Biochemist: The target is a bacterial cysteine dioxygenase: MEVAESITSLNVLIERLEESDPADFPSILKQMDIDPSDFDKFKTWKEDDYTRNCIVRSKNFELILLCWNQGNKTPIHSHDGQKCWVYQVEGIVDEVRYQKDENENLAVVHKQSLSPGSLTYMDDRMGYHTLENHSNGRASTLHLYMLPIEHCEYFCEEEGDFKEKKLTYDTQSGH

The starting design is a 63-residue minibinder: RRGRKMRKLVFIIEPYYGDEVSVSLMDKDLDTGIEYLLKSIYVPANEKSIEEAKEKLRKWAEQ

Where do they meet?

Structural biologist: On target strands and neighboring helices. The binder's third strand pairs backbone to backbone with target K111 and S113, while its first reaches target P26, W85, Y121 and M126. All structures and binding outcomes here are computed predictions, not measurements. Each mutant is compared with the template, the best design so far.

Biochemist: Does the binder's L37R mutant bind more tightly than the start?

Structural biologist: Yes, it is predicted to, and it becomes the template. This third-strand leucine rests against target S118 and pairs with the S113 backbone. Arginine trades those contacts for a hydrogen bond to target Q112, suggesting that a long polar side chain suits this polar edge.

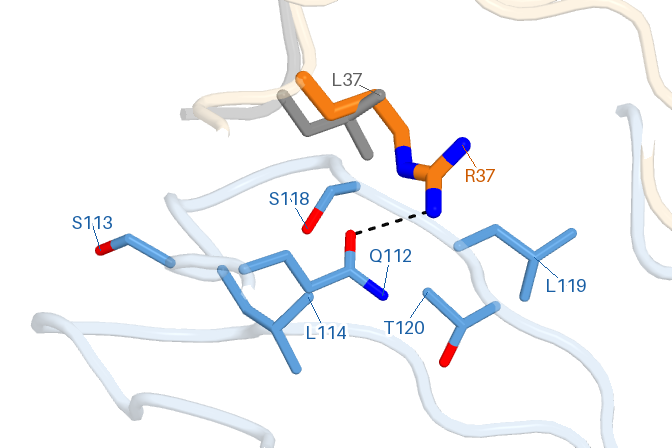
L37R near target Q112, S113 and S118, with the old side chain gray, the new one orange and target residues blue. Each close-up shows one of several predicted models, with close polar atoms joined by dashes; the text counts only contacts that most of the models share.

Biochemist: Does Y17R make it bind better?

Structural biologist: No, predicted binding is far worse. This first-strand tyrosine nestles among target P26, K83, W85 and M146. The mutant cannot be placed reliably; a charge probably suits that largely nonpolar patch poorly.

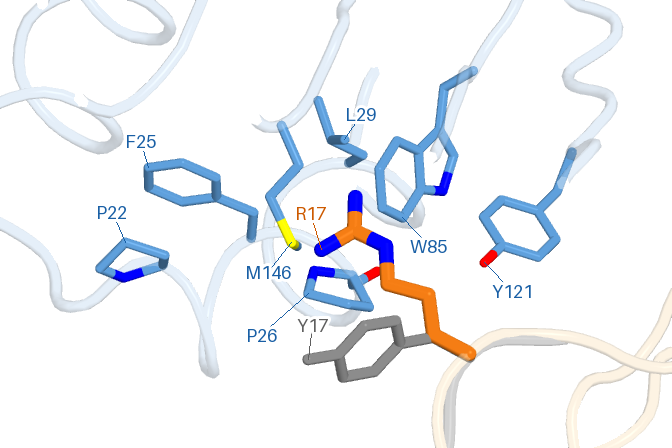
Y17R laid onto the template's pose, near target P26, W85 and M146.

Biochemist: Does I34R reduce affinity?

Structural biologist: Yes, it reduces predicted affinity. On the third strand, isoleucine lies against target K111, Q112 and S113. Arginine instead forms a salt bridge with target D94. Despite gains elsewhere, binder E14 loses its bridge to target R97, and binder E35 its hydrogen bonds to target H110 and K111, which may tip the balance.

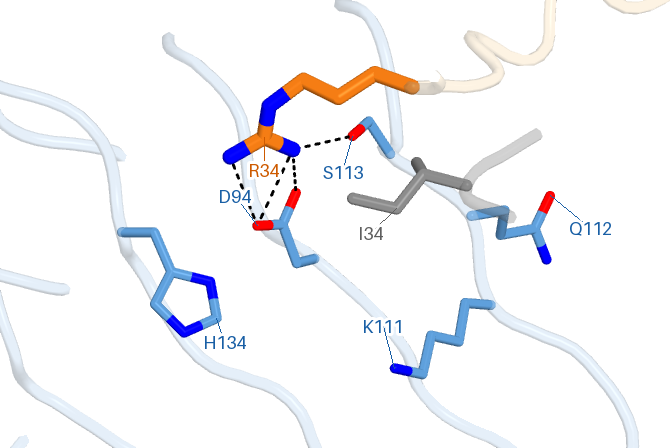
I34R near target D94, K111, Q112 and S113.

Biochemist: Briefly, Y16K and binding?

Structural biologist: It severely impairs modelled binding. The first-strand tyrosine touches target P26, K30, W85 and Y121, and hydrogen-bonds to W85 and the P26 backbone. With lysine, no dependable pose emerges, plausibly because a flexible, charged chain cannot replace the ring.

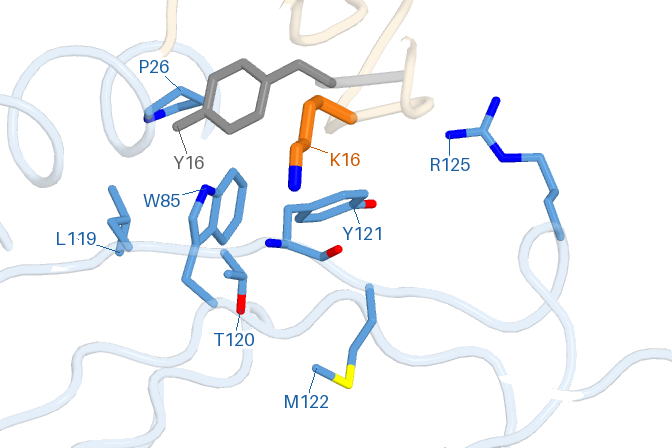
Y16K near target P26, W85 and Y121.

Biochemist: Should I worry about I34K+E35K, or not?

Structural biologist: Yes, binding is predicted to worsen. Binder K34 swaps packing for a salt bridge to target D94. Its neighbor K35 keeps backbone pairing with target S113 but loses glutamate's hydrogen bonds to target H110 and K111. Either substitution could be responsible.

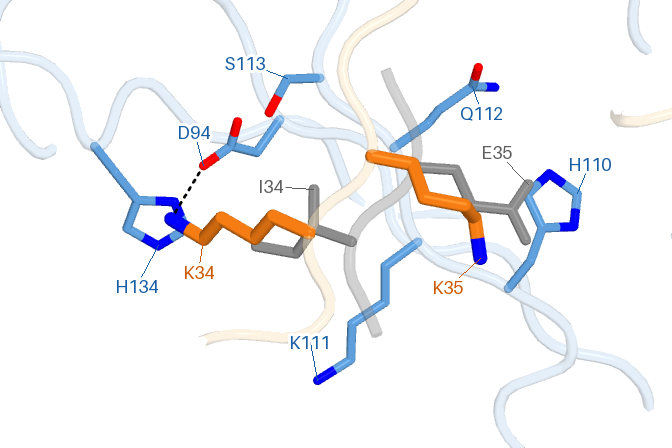
I34K+E35K near target D94, H110, K111 and S113.

Biochemist: With T32D+R37L, would binding suffer?

Structural biologist: Yes, predicted binding would suffer greatly. In the template, loop residue T32 grazes target K111, and R37 bonds to target Q112. Undoing L37R probably contributes, but the mutant's placement is uncertain and aspartate's share is unclear.

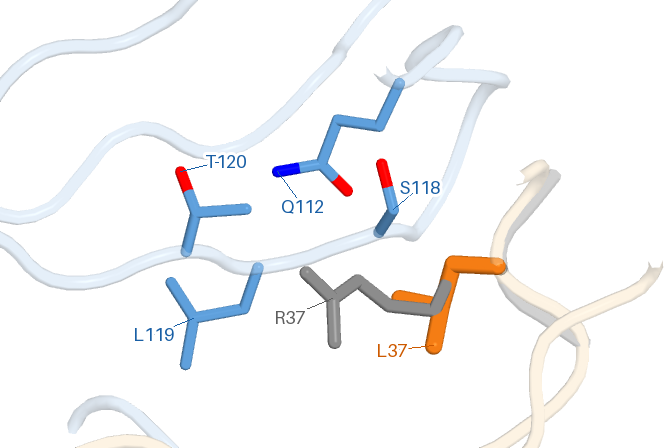
R37L laid onto the template's pose, near target Q112 and S118.

Biochemist: Does E20D+E35I bind more tightly than the template?

Structural biologist: No, computed binding is far weaker, with no trustworthy pose. Shortening second-strand E20 might strain its salt bridge to target K30, and isoleucine's side chain cannot hydrogen-bond to target H110. Their effects cannot be separated.

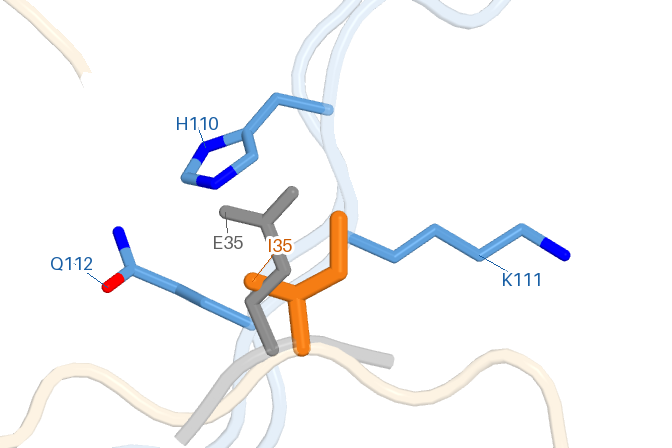
E35I laid onto the template's pose, near target H110, K111 and Q112.

Biochemist: Quick question: does G18N improve binding?

Structural biologist: No, it is predicted to bind worse. This loop glycine only brushes target R125, and asparagine makes no lasting contact, so contacts don't explain it. Perhaps the loop needs glycine's backbone freedom.

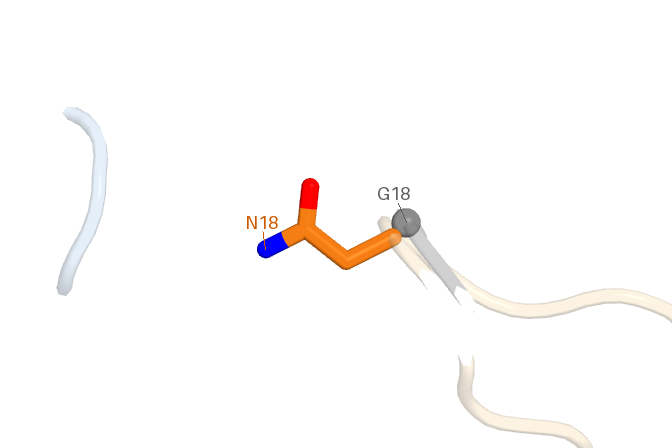
G18N, with no target residue close enough to be drawn.

Biochemist: Does Y16F lower affinity?

Structural biologist: Yes, it lowers expected affinity. Phenylalanine keeps the ring's packing and adds target L119, but the hydrogen bonds to target P26, W85 and R125 disappear. Only a hydroxyl is removed, so that group probably anchors the ring.

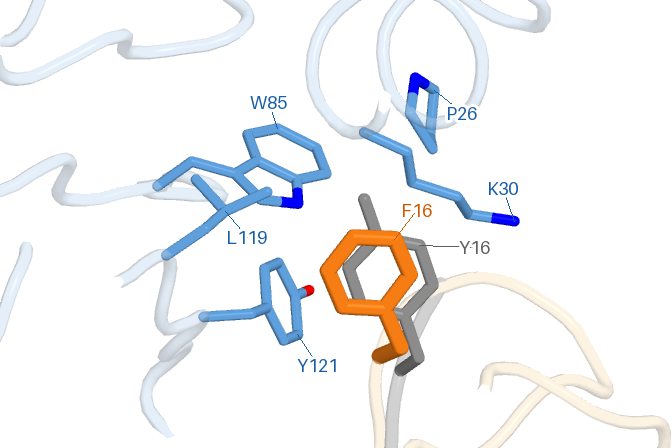
Y16F near target P26, W85, L119 and Y121.

Biochemist: And P15Y's effect on binding?

Structural biologist: Essentially none is predicted. The first-strand proline leans on target M126; tyrosine also reaches target R125, without evident benefit. The template keeps proline.

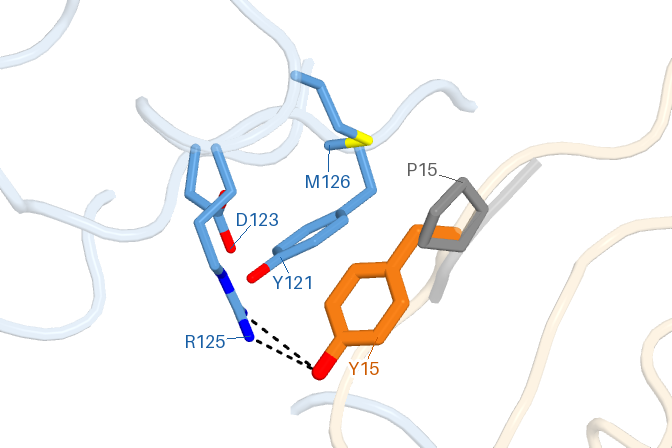
P15Y near target R125 and M126.

Biochemist: Is E35R any cause for concern?

Structural biologist: Yes, binding is predicted to weaken. Arginine lies against target Q112 and stays paired with S113, but loses the hydrogen bonds to target H110 and K111. An acid seems better suited beside that histidine and lysine.

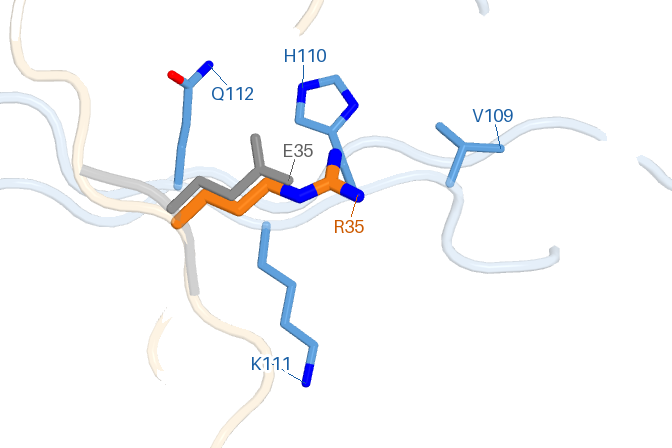
E35R near target H110, K111 and Q112.

Biochemist: If M26V were made, would binding suffer?

Structural biologist: Yes, modelled binding would drop. Second-strand methionine lightly touches target H110 and Q112, while the shorter valine holds no contact. Binder E14 also exchanges its salt bridge with target R97 for a hydrogen bond to target H110, possibly a poor trade.

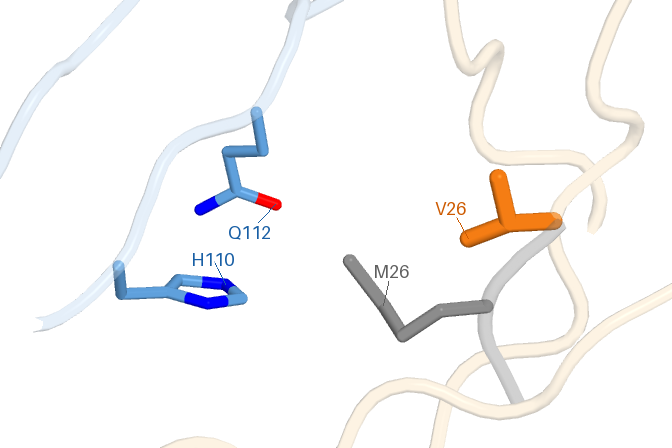
M26V near target H110 and Q112.

Biochemist: Does the I12F mutant bind more tightly?

Structural biologist: Yes, predicted binding tightens, and I12F joins L37R in the template. Both side chains meet target H110 from the first strand, but a flat ring may fit histidine better. Binder E35 now also packs against that histidine, and binder T32 gains a backbone hydrogen bond to target K111.

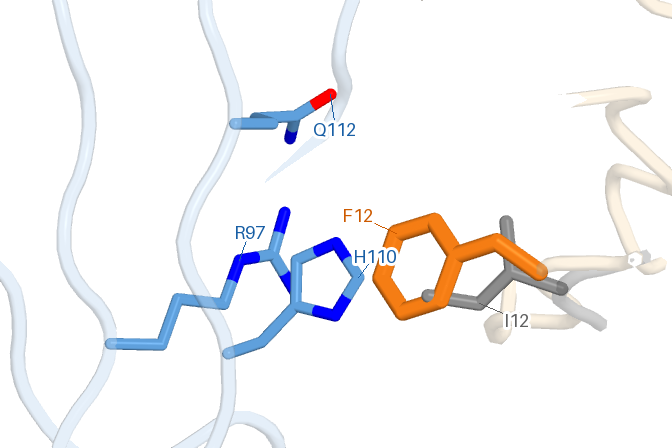
I12F near target R97, H110 and Q112.

Biochemist: Does F12N+E35D bind better?

Structural biologist: No, computed binding stays about the same, so the template stands. Binder N12 still touches target H110, and binder D35 preserves glutamate's hydrogen bonds while adding contact with target Q112. The ring thus seems dispensable here, though the substitutions might offset each other.

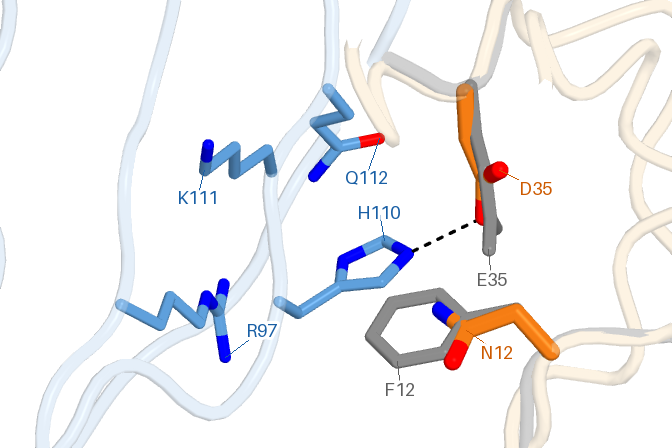
F12N+E35D near target H110, K111 and Q112.

Biochemist: Does I34W+Y42F reduce affinity?

Structural biologist: No, it raises predicted affinity, and both third-strand substitutions enter the template. Tryptophan keeps isoleucine's contacts with target K111 and Q112 and spreads onto D94, V96 and H134. Phenylalanine retains tyrosine's contact with target K30 and adds L119. Broader packing probably helps, though neither substitution can be credited alone.

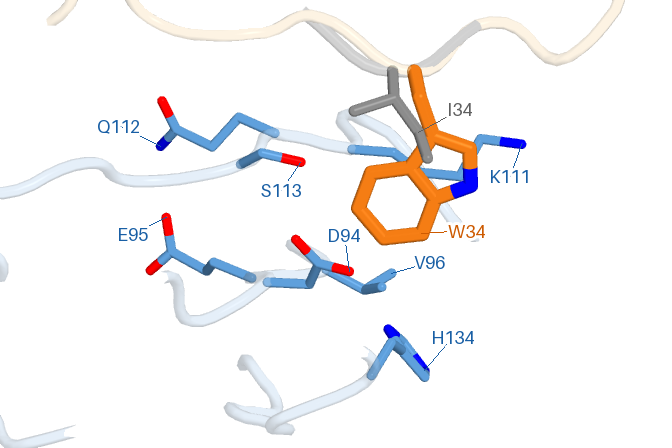
I34W near target D94, V96, K111, Q112 and H134.

Biochemist: In short, P15F+G18T and binding?

Structural biologist: The pair greatly impairs predicted binding. Binder F15 only skims target Y121 and M126, where proline rests firmly on M126. Binder T18 meets target P26, whereas glycine grazes R125. Binder Y16 loses its hydrogen bonds to target P26 and W85 and its contact with K30, suggesting that this anchor is dislodged.

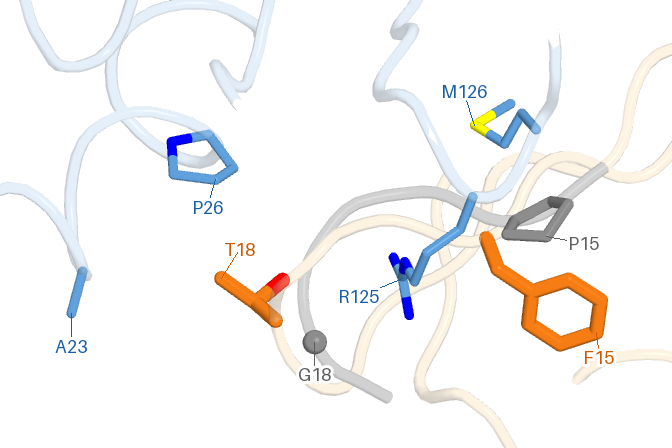
P15F+G18T near target P26, R125 and M126.

Biochemist: Need I worry about E35K alone?

Structural biologist: Yes, binding is predicted to worsen sharply. Lysine keeps only the pairing with target S113, losing H110 and K111. Binder M26 and T32 also lose their respective contacts with target Q112 and K111. Positive charge again appears to unsettle this edge.

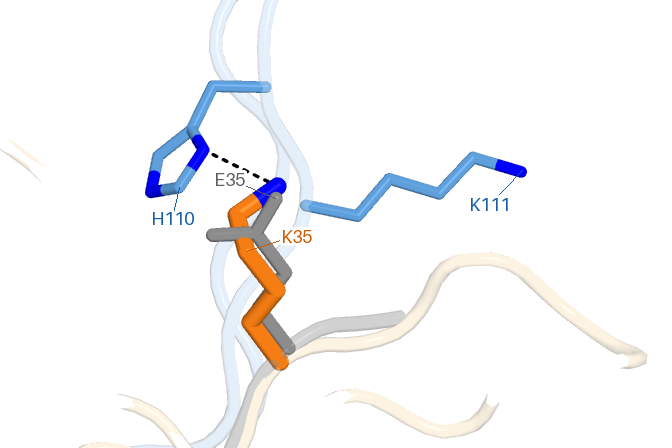
E35K near target H110 and K111.

Biochemist: Which design is best overall?

Structural biologist: I12F+I34W+L37R+Y42F, predicted to bind far better than the start, with a confidently modelled interface: RRGRKMRKLVFFIEPYYGDEVSVSLMDKDLDTGWEYRLKSIFVPANEKSIEEAKEKLRKWAEQ

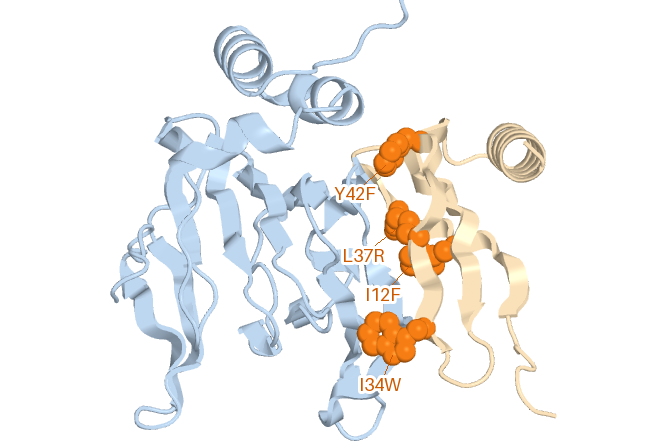
The final complex, with the target pale blue, the binder pale orange and side chains differing from the start as orange spheres.

Biochemist: What does this target want from a binder?

Structural biologist: The predictions favor two tyrosines, binder Y16 and Y17, against target P26 and W85, with Y16's hydroxyl intact. Along the paired strand, they favor an acid at binder position 35 beside target H110, and arginine at 37 reaching target Q112. Binder F12 helps, as do W34 and F42 together, while binder E14 and E20 retain salt bridges to target R97 and K30.

On the binder, they disfavor positive charge at 16, 17, 34 or 35, valine at 26, and the replacements tried for G18. A new contact seems worth little if it disturbs the tyrosine anchors or the strand pairing.